Scientist: The catalytic cysteine marks this site on our target, a bacterial L,D-transpeptidase.

The target is: LDRANWYGSVTGWLILVDTSANRTLIFNRGNGTWVVNKDYSCTTGALWTPTVKGVFEVGLRGMSFGSGYTCWYWTQFYGDYLFHSVLYWPGSMTSIQDGRLGINASHGCVRLDIGNAKWIYDNIPSHTKVVVF

The starting minibinder is: QSREERRFRRYMRSQEAFMRYLRSQGMEVSEEDGRELRNLLLRKARRMGALFAFQYLPALEEEARRSGRSFREVAREILRRGQ

The two are predicted to dock like this:
């Protein structure tokens, strides 16, 4: 929370990704400061394929991707670094292939429960600031 | 590995095929920007798979609609940022 108030955002939203705790925190404007709106468990990049740290902003978004699996509701914050769902068997939104959260196991993207990935996809405007630490 | 992958492979086989595809979809960009966009999509297909790369064009269209900008404007911003 205190760390969030060091950052501005051109939208009414701010996202912080804690790669050590594996939490995605989403803030909205309160009474002149940031207020926690969501606190999601996530899986971030593994040791050799870390989620890039820095200050970015939300870009494009889309419905799905994958080969040999499907990840749903992706939201880009820097190049190929995305928020998206955990891994499902191809084409499925119900049959989980790898649903582990709270660990450092991805190739850099931020994996979330499918409902949480969808919430970001549906609600977070482009250009929202994303801080990964 | 499906119809999407075969379609992606088809329109990505050459600059000419890609530009023809873009024109057929109303995705207006210069020849130079089209070349840069094709290169970007090929890189993304190698890293994230053809399905992700294929969705990038619709994602650009959706962002254009959401922001009130043309496809050309959004595509150029993404290219300038290397995204």
């Amino acid at each position: 929370l205190d760390r969030a108030n060091w950052y501005g955002s051109v939208t009414g939203w701010l996202i912080l990704v804690d790669t050590s705790a594996n939490r995605t925190l989403i803030f909205n404007r309160g009474n002149g400061t940031w207020v926690v709106n969501k606190d999601y468990s996530c899986t971030t990049g593994a040791l050799w394929t870390p989620t890039v740290k820095g200050v970015f902003e939300v870009g494009l978004r889309g419905m799905s991707f994958g080969s040999g699996y499907t990840c749903w509701y992706w939201t880009q914050f820097y190049g190929d670094y995305l928020f998206h769902s955990v891994l499902y068997w191809p084409g499925s939104m119900t049959s989980i292939q790898d649903g582990r959260l709270g660990i450092n196991a991805s190739h850099g993207c931020v994996r979330l429960d499918i409902g949480n990935a969808k919430w970001i996809y549906d609600n977070i405007p482009s250009h929202t600031k994303v801080v990964v630490f | 590995q499906s119809r999407e992958e075969r379609r992606f492979r088809r329109y990505m086989r050459s600059q000419e095929a890609f530009m023809r595809y873009l024109r057929s979809q109303g995705m207006e960009v210069s020849e130079e920007d089209g070349r840069e966009l094709r290169n970007l999509l090929l890189r993304k297909a190698r890293r994230m798979g053809a399905l992700f790369a294929f969705q990038y064009l619709p994602a650009l269209e959706e962002e254009a609609r959401r922001s009130g900008r043309s496809f050309r404007e959004v595509a150029r911003e993404i290219l300038r940022r290397g995204q």

How do they meet?

Colleague: Every structure and effect on binding here is inferred by computation, not measured. The binder's helices cover the target's hydrophobic L60, F65, W74 and L82, while its basic residues pair with the target's E57 and D80.

Scientist: I'll name binder mutations first, then their target partners. Round one is M48F+I78M+Q83Y. M48 rests on F65 and D80, I78 on L60, and the terminal Q83 meets Q76, Y78 and G79. What happens?

Colleague: This is predicted to be beneficial and becomes the running best. F48 additionally reaches the target's L82 and C109, M78 stays on L60, and Y83 spreads across E57, G59 and Q76 through Y78, hydrogen-bonding to the E57 and F77 backbones. The rings probably fill more surface, though no mutation is isolated.

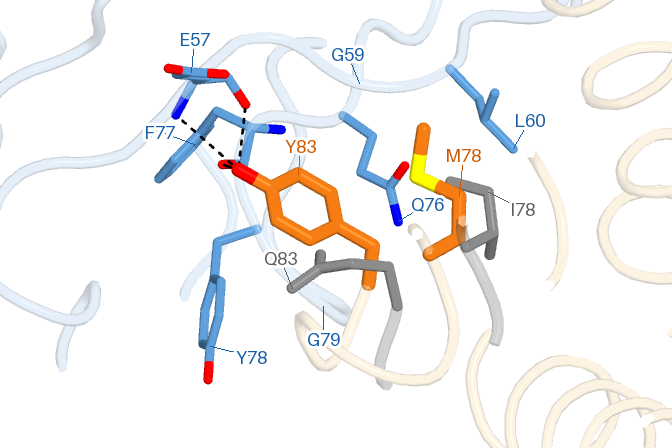
Q83Y and I78M near target E57, L60 and Y78, with old side chains gray, new ones orange and target residues blue. In every panel, a dashed line is a polar contact in that particular model; the text counts only contacts that most of the models share.

Scientist: Round two is Q55E+E77L+R81L. Q55 hydrogen-bonds to the target's W74 and the M63 and S64 backbones, E77 grazes H127, and R81 pairs with E57.

Colleague: It is predicted to be strongly deleterious. E55 keeps those bonds, but L77 has no lasting partner and L81 only brushes target Y78. Losing the salt bridge may contribute.

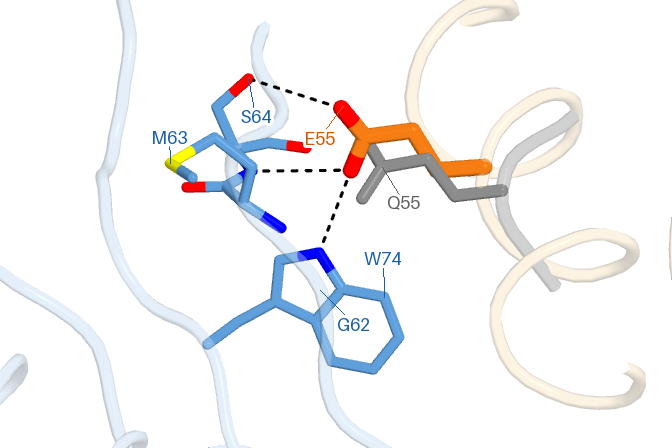
Q55E beside target M63, S64 and W74.

Scientist: What about F48V+M78L+R81F? F48 sits among the target's F65, D80, L82 and C109, M78 on L60, and R81 opposite E57.

Colleague: The prediction is sharply deleterious, with no reliable placement of the binder. Valine may be too short for that pocket, and phenylalanine cannot replace a charge pair.

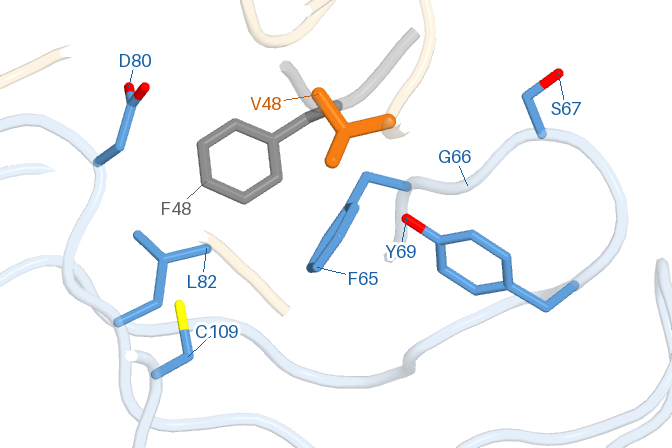
F48V with target F65, D80, L82 and C109.

Scientist: Round four is Q55D+A59N+Y83Q. Q55 bonds to the target's M63, S64 and W74, A59 touches L60, and Y83 covers the patch around F77.

Colleague: That is predicted to be very deleterious. N59 bonds to the target's R61 backbone, but D55 hardly reaches its partners, Q83 retains only Y78, and the E57 salt bridge disappears. Shorter reach at 55 and less coverage at 83 are plausible causes.

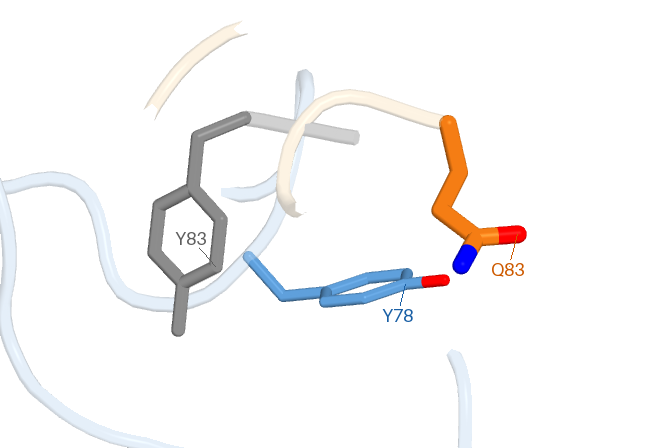
Y83Q near target Y78, with the old binder overlaid on the new pose.

Scientist: And A59S+A75V? A59 lies against target L60, while A75 has no regular partner.

Colleague: Together they are predicted to be strongly deleterious. S59 adds a bond to the target's R61 backbone, while binder E63 and M78 leave target L60 and Y83 loses its F77 bond. Packing may shift, but the contacts don't explain so large a penalty.

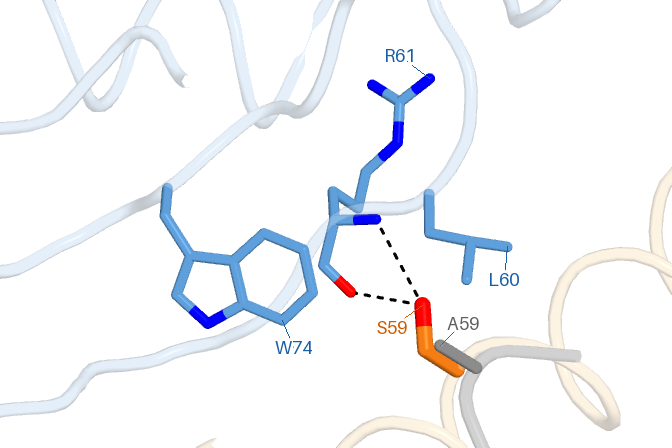
A59S beside target L60, R61 and W74.

Scientist: Round six is F48L+Y56N+R81M. F48 occupies the pocket by target C109, Y56 touches L60 and bonds to Q76, and R81 pairs with E57.

Colleague: A severely deleterious effect is predicted, and the binding geometry is uncertain. Giving up two rings and a charge probably removes too much support.

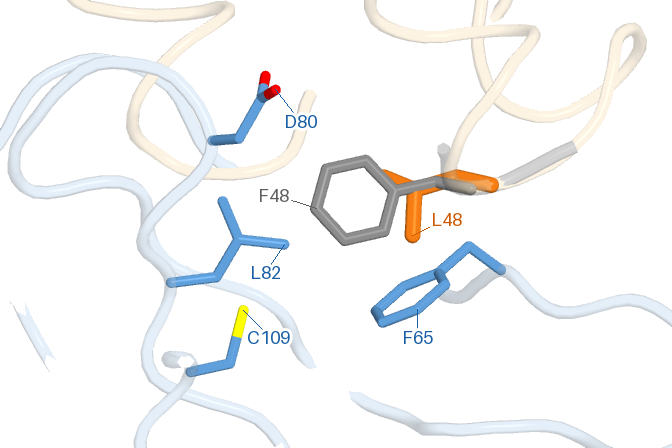
F48L overlaid on the earlier pose, with target F65, D80, L82 and C109.

Scientist: How does Y56V+E77N+R81Q fare? Y56 spans the target's L60 and Q76, E77 skims H127, and R81 meets E57.

Colleague: It is predicted to be highly deleterious, leaving no trustworthy contacts to inspect. The likely losses are tyrosine's hydrogen bond and arginine's charge.

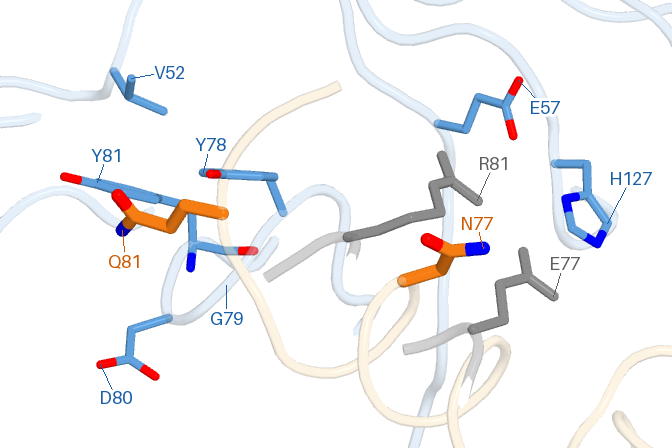
R81Q and E77N superimposed on the earlier pose, near target E57 and H127.

Scientist: Round eight is A59P+R66K+G82P. A59 touches target L60, R66 sits near the similarly charged R61, and G82 shares a backbone hydrogen bond with G79.

Colleague: The set is predicted to be strongly deleterious, and no convincing complex emerges. Proline may disrupt the helix at 59 and restrict the flexible tail at 82.

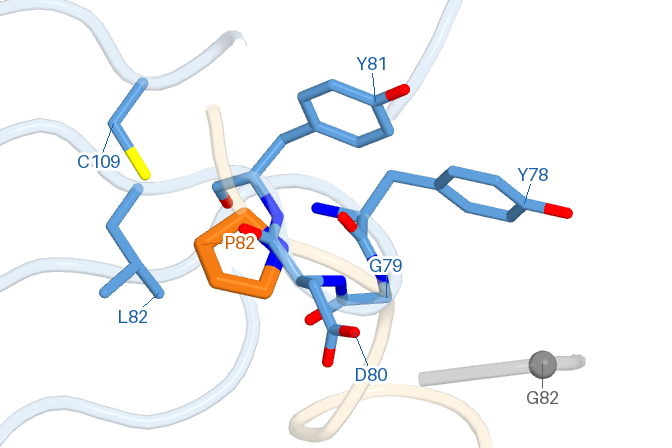
G82P placed on the earlier pose, near target Y78, G79 and D80.

Scientist: What of A59W+R69V+Y83W? A59 faces target L60, R69 brushes H127, and Y83 bonds to the E57 and F77 backbones.

Colleague: These are predicted to be very deleterious, with the binder's position unresolved. Tryptophan could crowd position 59, and at 83 it lacks tyrosine's hydroxyl.

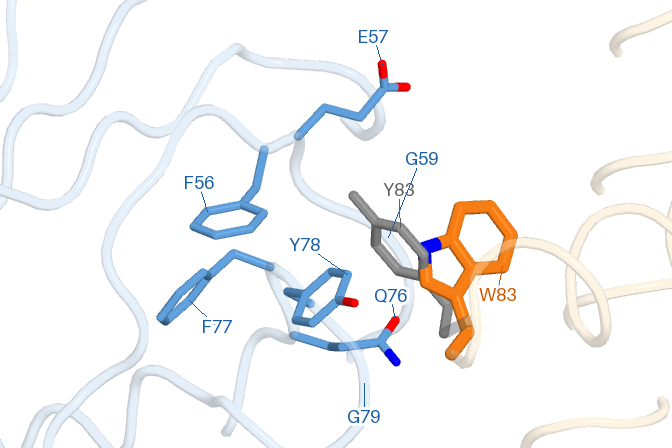
Y83W with target E57, Q76, F77 and Y78.

Scientist: Round ten is A50D+P58A+A59S. Of these, only A59 consistently touches the target, at L60.

Colleague: The combination is predicted to be beneficial, so all three enter the running best. S59 keeps target L60 and bonds to the R61 backbone, while binder Q55 settles against G62 and M63. Replacing proline may steady the helix. Serine also appears in round five, so its bond alone is no sufficient explanation.

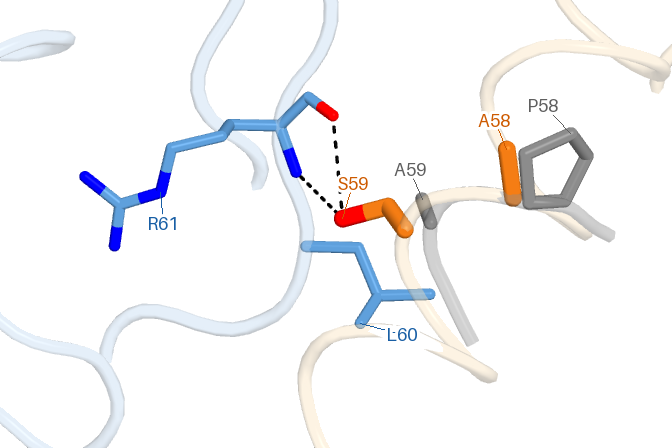
A59S and P58A near target L60 and R61.

Scientist: And D33E+A75V? Neither helical position has a lasting target contact.

Colleague: A beneficial effect is predicted, and both carry forward. Neither new residue engages the target, but binder Y56 gains packing against Q76 and Y83 regains its F77 bond. The effect is presumably indirect and, given round five, may depend on the surrounding sequence.

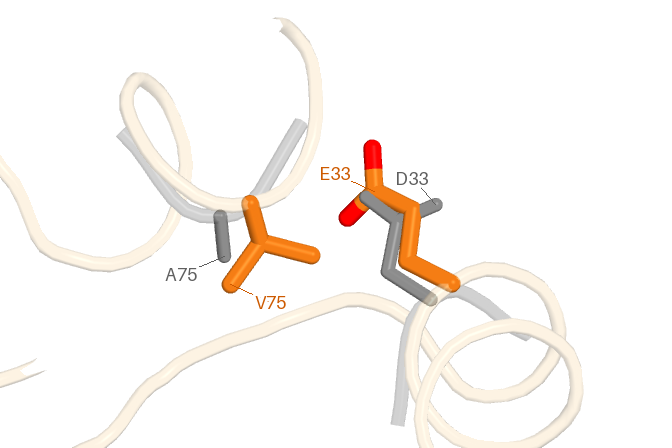
D33E and A75V, with no target residue near enough to draw.

Scientist: Round twelve is R47E+L51R+R81N. R47 leans on target D80, L51 grazes S64, and R81 pairs with E57.

Colleague: This is predicted to be severely deleterious, without a dependable bound arrangement. Glutamate may repel target D80, and asparagine cannot supply the salt bridge.

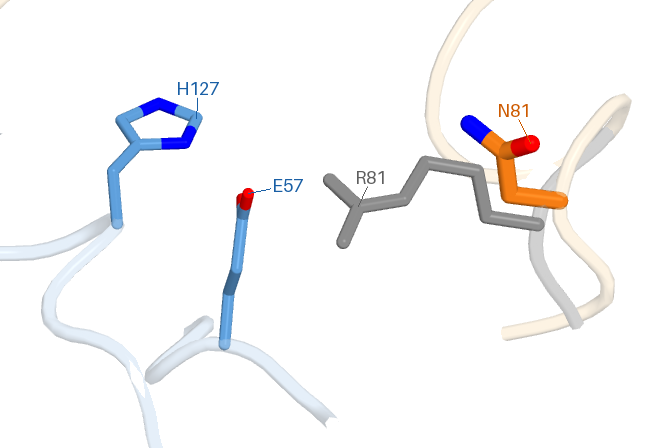
R81N overlaid on the earlier pose, with target E57 and H127.

Scientist: What about L60F+E77Q+R81K? Binder L60 touches the target's own L60, while E77 lies near the acidic E57, R81's partner.

Colleague: They are predicted to be strongly deleterious. F60 keeps its contact, Q77 brushes target H127, and K81 preserves the salt bridge. Binder S59 loses its R61 bond, perhaps through crowding, but the contacts leave the penalty largely unexplained.

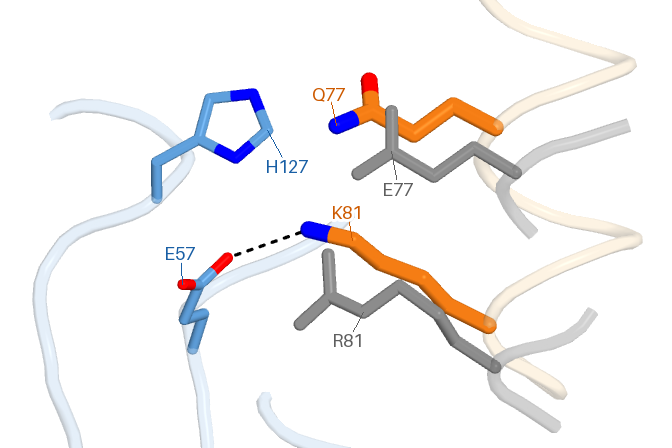
R81K and E77Q beside target E57 and H127.

Scientist: Round fourteen is R47I+Y56G. R47 rests against target D80, and Y56 against L60 and Q76.

Colleague: The pair is predicted to be highly deleterious, and the binder cannot be placed with confidence. Glycine removes the ring and may loosen the helix, while isoleucine removes a positive charge beside target D80.

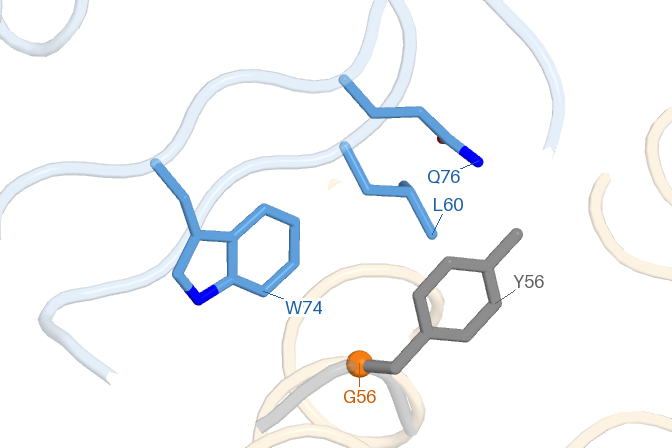
Y56G superimposed on the earlier pose, with target L60, W74 and Q76.

Scientist: And L51I+F52W+E77D? L51 skims target S64, F52 nestles among F65, W74 and L82, and E77 neighbors E57.

Colleague: The predicted effect is sharply deleterious. W52 keeps those partners and bonds to target D80, while I51 and D77 make only glancing contacts. However, binder K44, R47 and F48 each lose an interaction, suggesting that the larger ring displaces its neighbors.

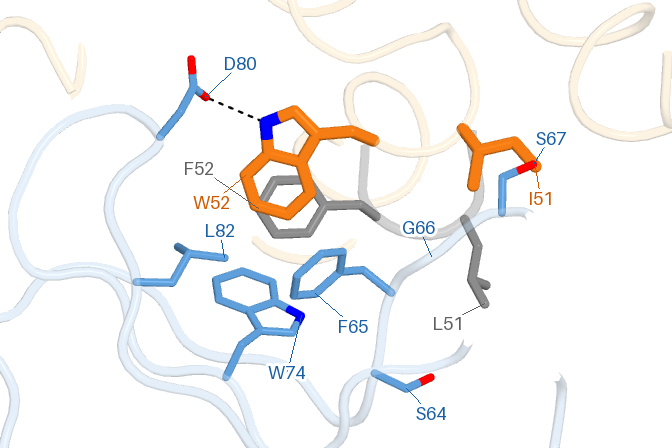
F52W and L51I among target F65, W74, D80 and L82.

Scientist: Round sixteen is Q1M+R81F+Y83Q. Q1 has no stable partner, R81 pairs with target E57, and Y83 covers the F77 patch.

Colleague: It is predicted to be strongly deleterious. M1 stays unengaged, F81 merely grazes target Y78, and Q83 bonds to Q76 and G79. Those bonds probably cannot replace the ring's packing and the salt bridge.

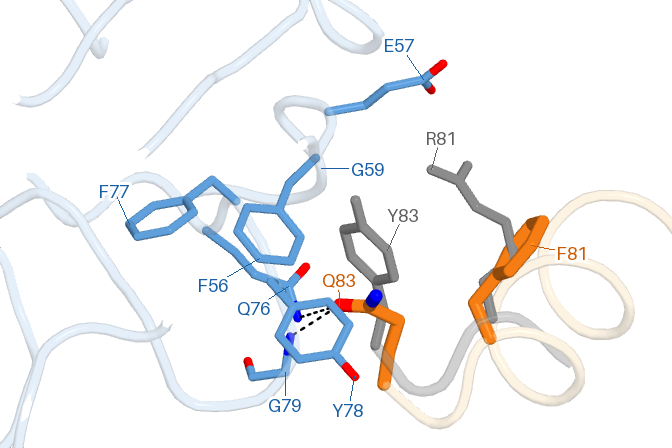
Y83Q and R81F near target E57, Q76, Y78 and G79.

Scientist: Which design comes out best overall?

Colleague: The one from round eleven, predicted to be far better than the start. It carries D33E+M48F+A50D+P58A+A59S+A75V+I78M+Q83Y.

Its sequence is: QSREERRFRRYMRSQEAFMRYLRSQGMEVSEEEGRELRNLLLRKARRFGDLFAFQYLASLEEEARRSGRSFREVVREMLRRGY

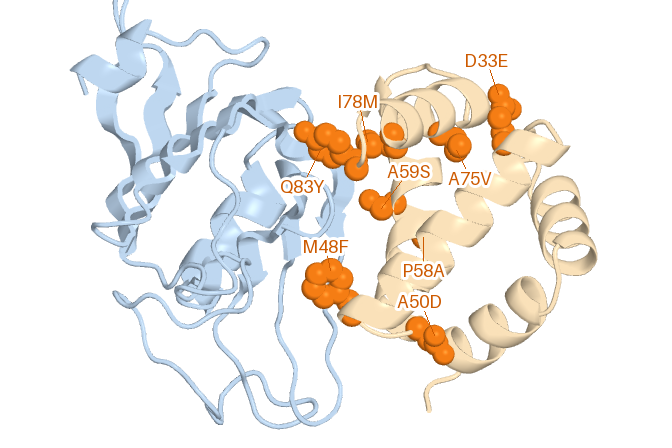
The final complex, with the target pale blue, the binder pale orange and side chains changed from the start as orange spheres.

Scientist: So what does this target want from a binder?

Colleague: The predictions favor fitted aromatics: F48 by the target's C109, F52 against F65 and W74, Y56 across L60 and Q76, and Y83 along F77. A small residue at binder position 59, plus L60 and M78, surrounds the target's L60. On the polar side, binder Q55 reaches the M63 and S64 backbones, K44 and R47 flank D80, and R81 pairs with E57.

They disfavor shrinking those aromatics, adding bulk at binder positions 52, 59 or 60, and introducing proline at the interface. Every round replacing R81 fares much worse, even with lysine. Since mutations always come in groups, each single-position preference remains an inference.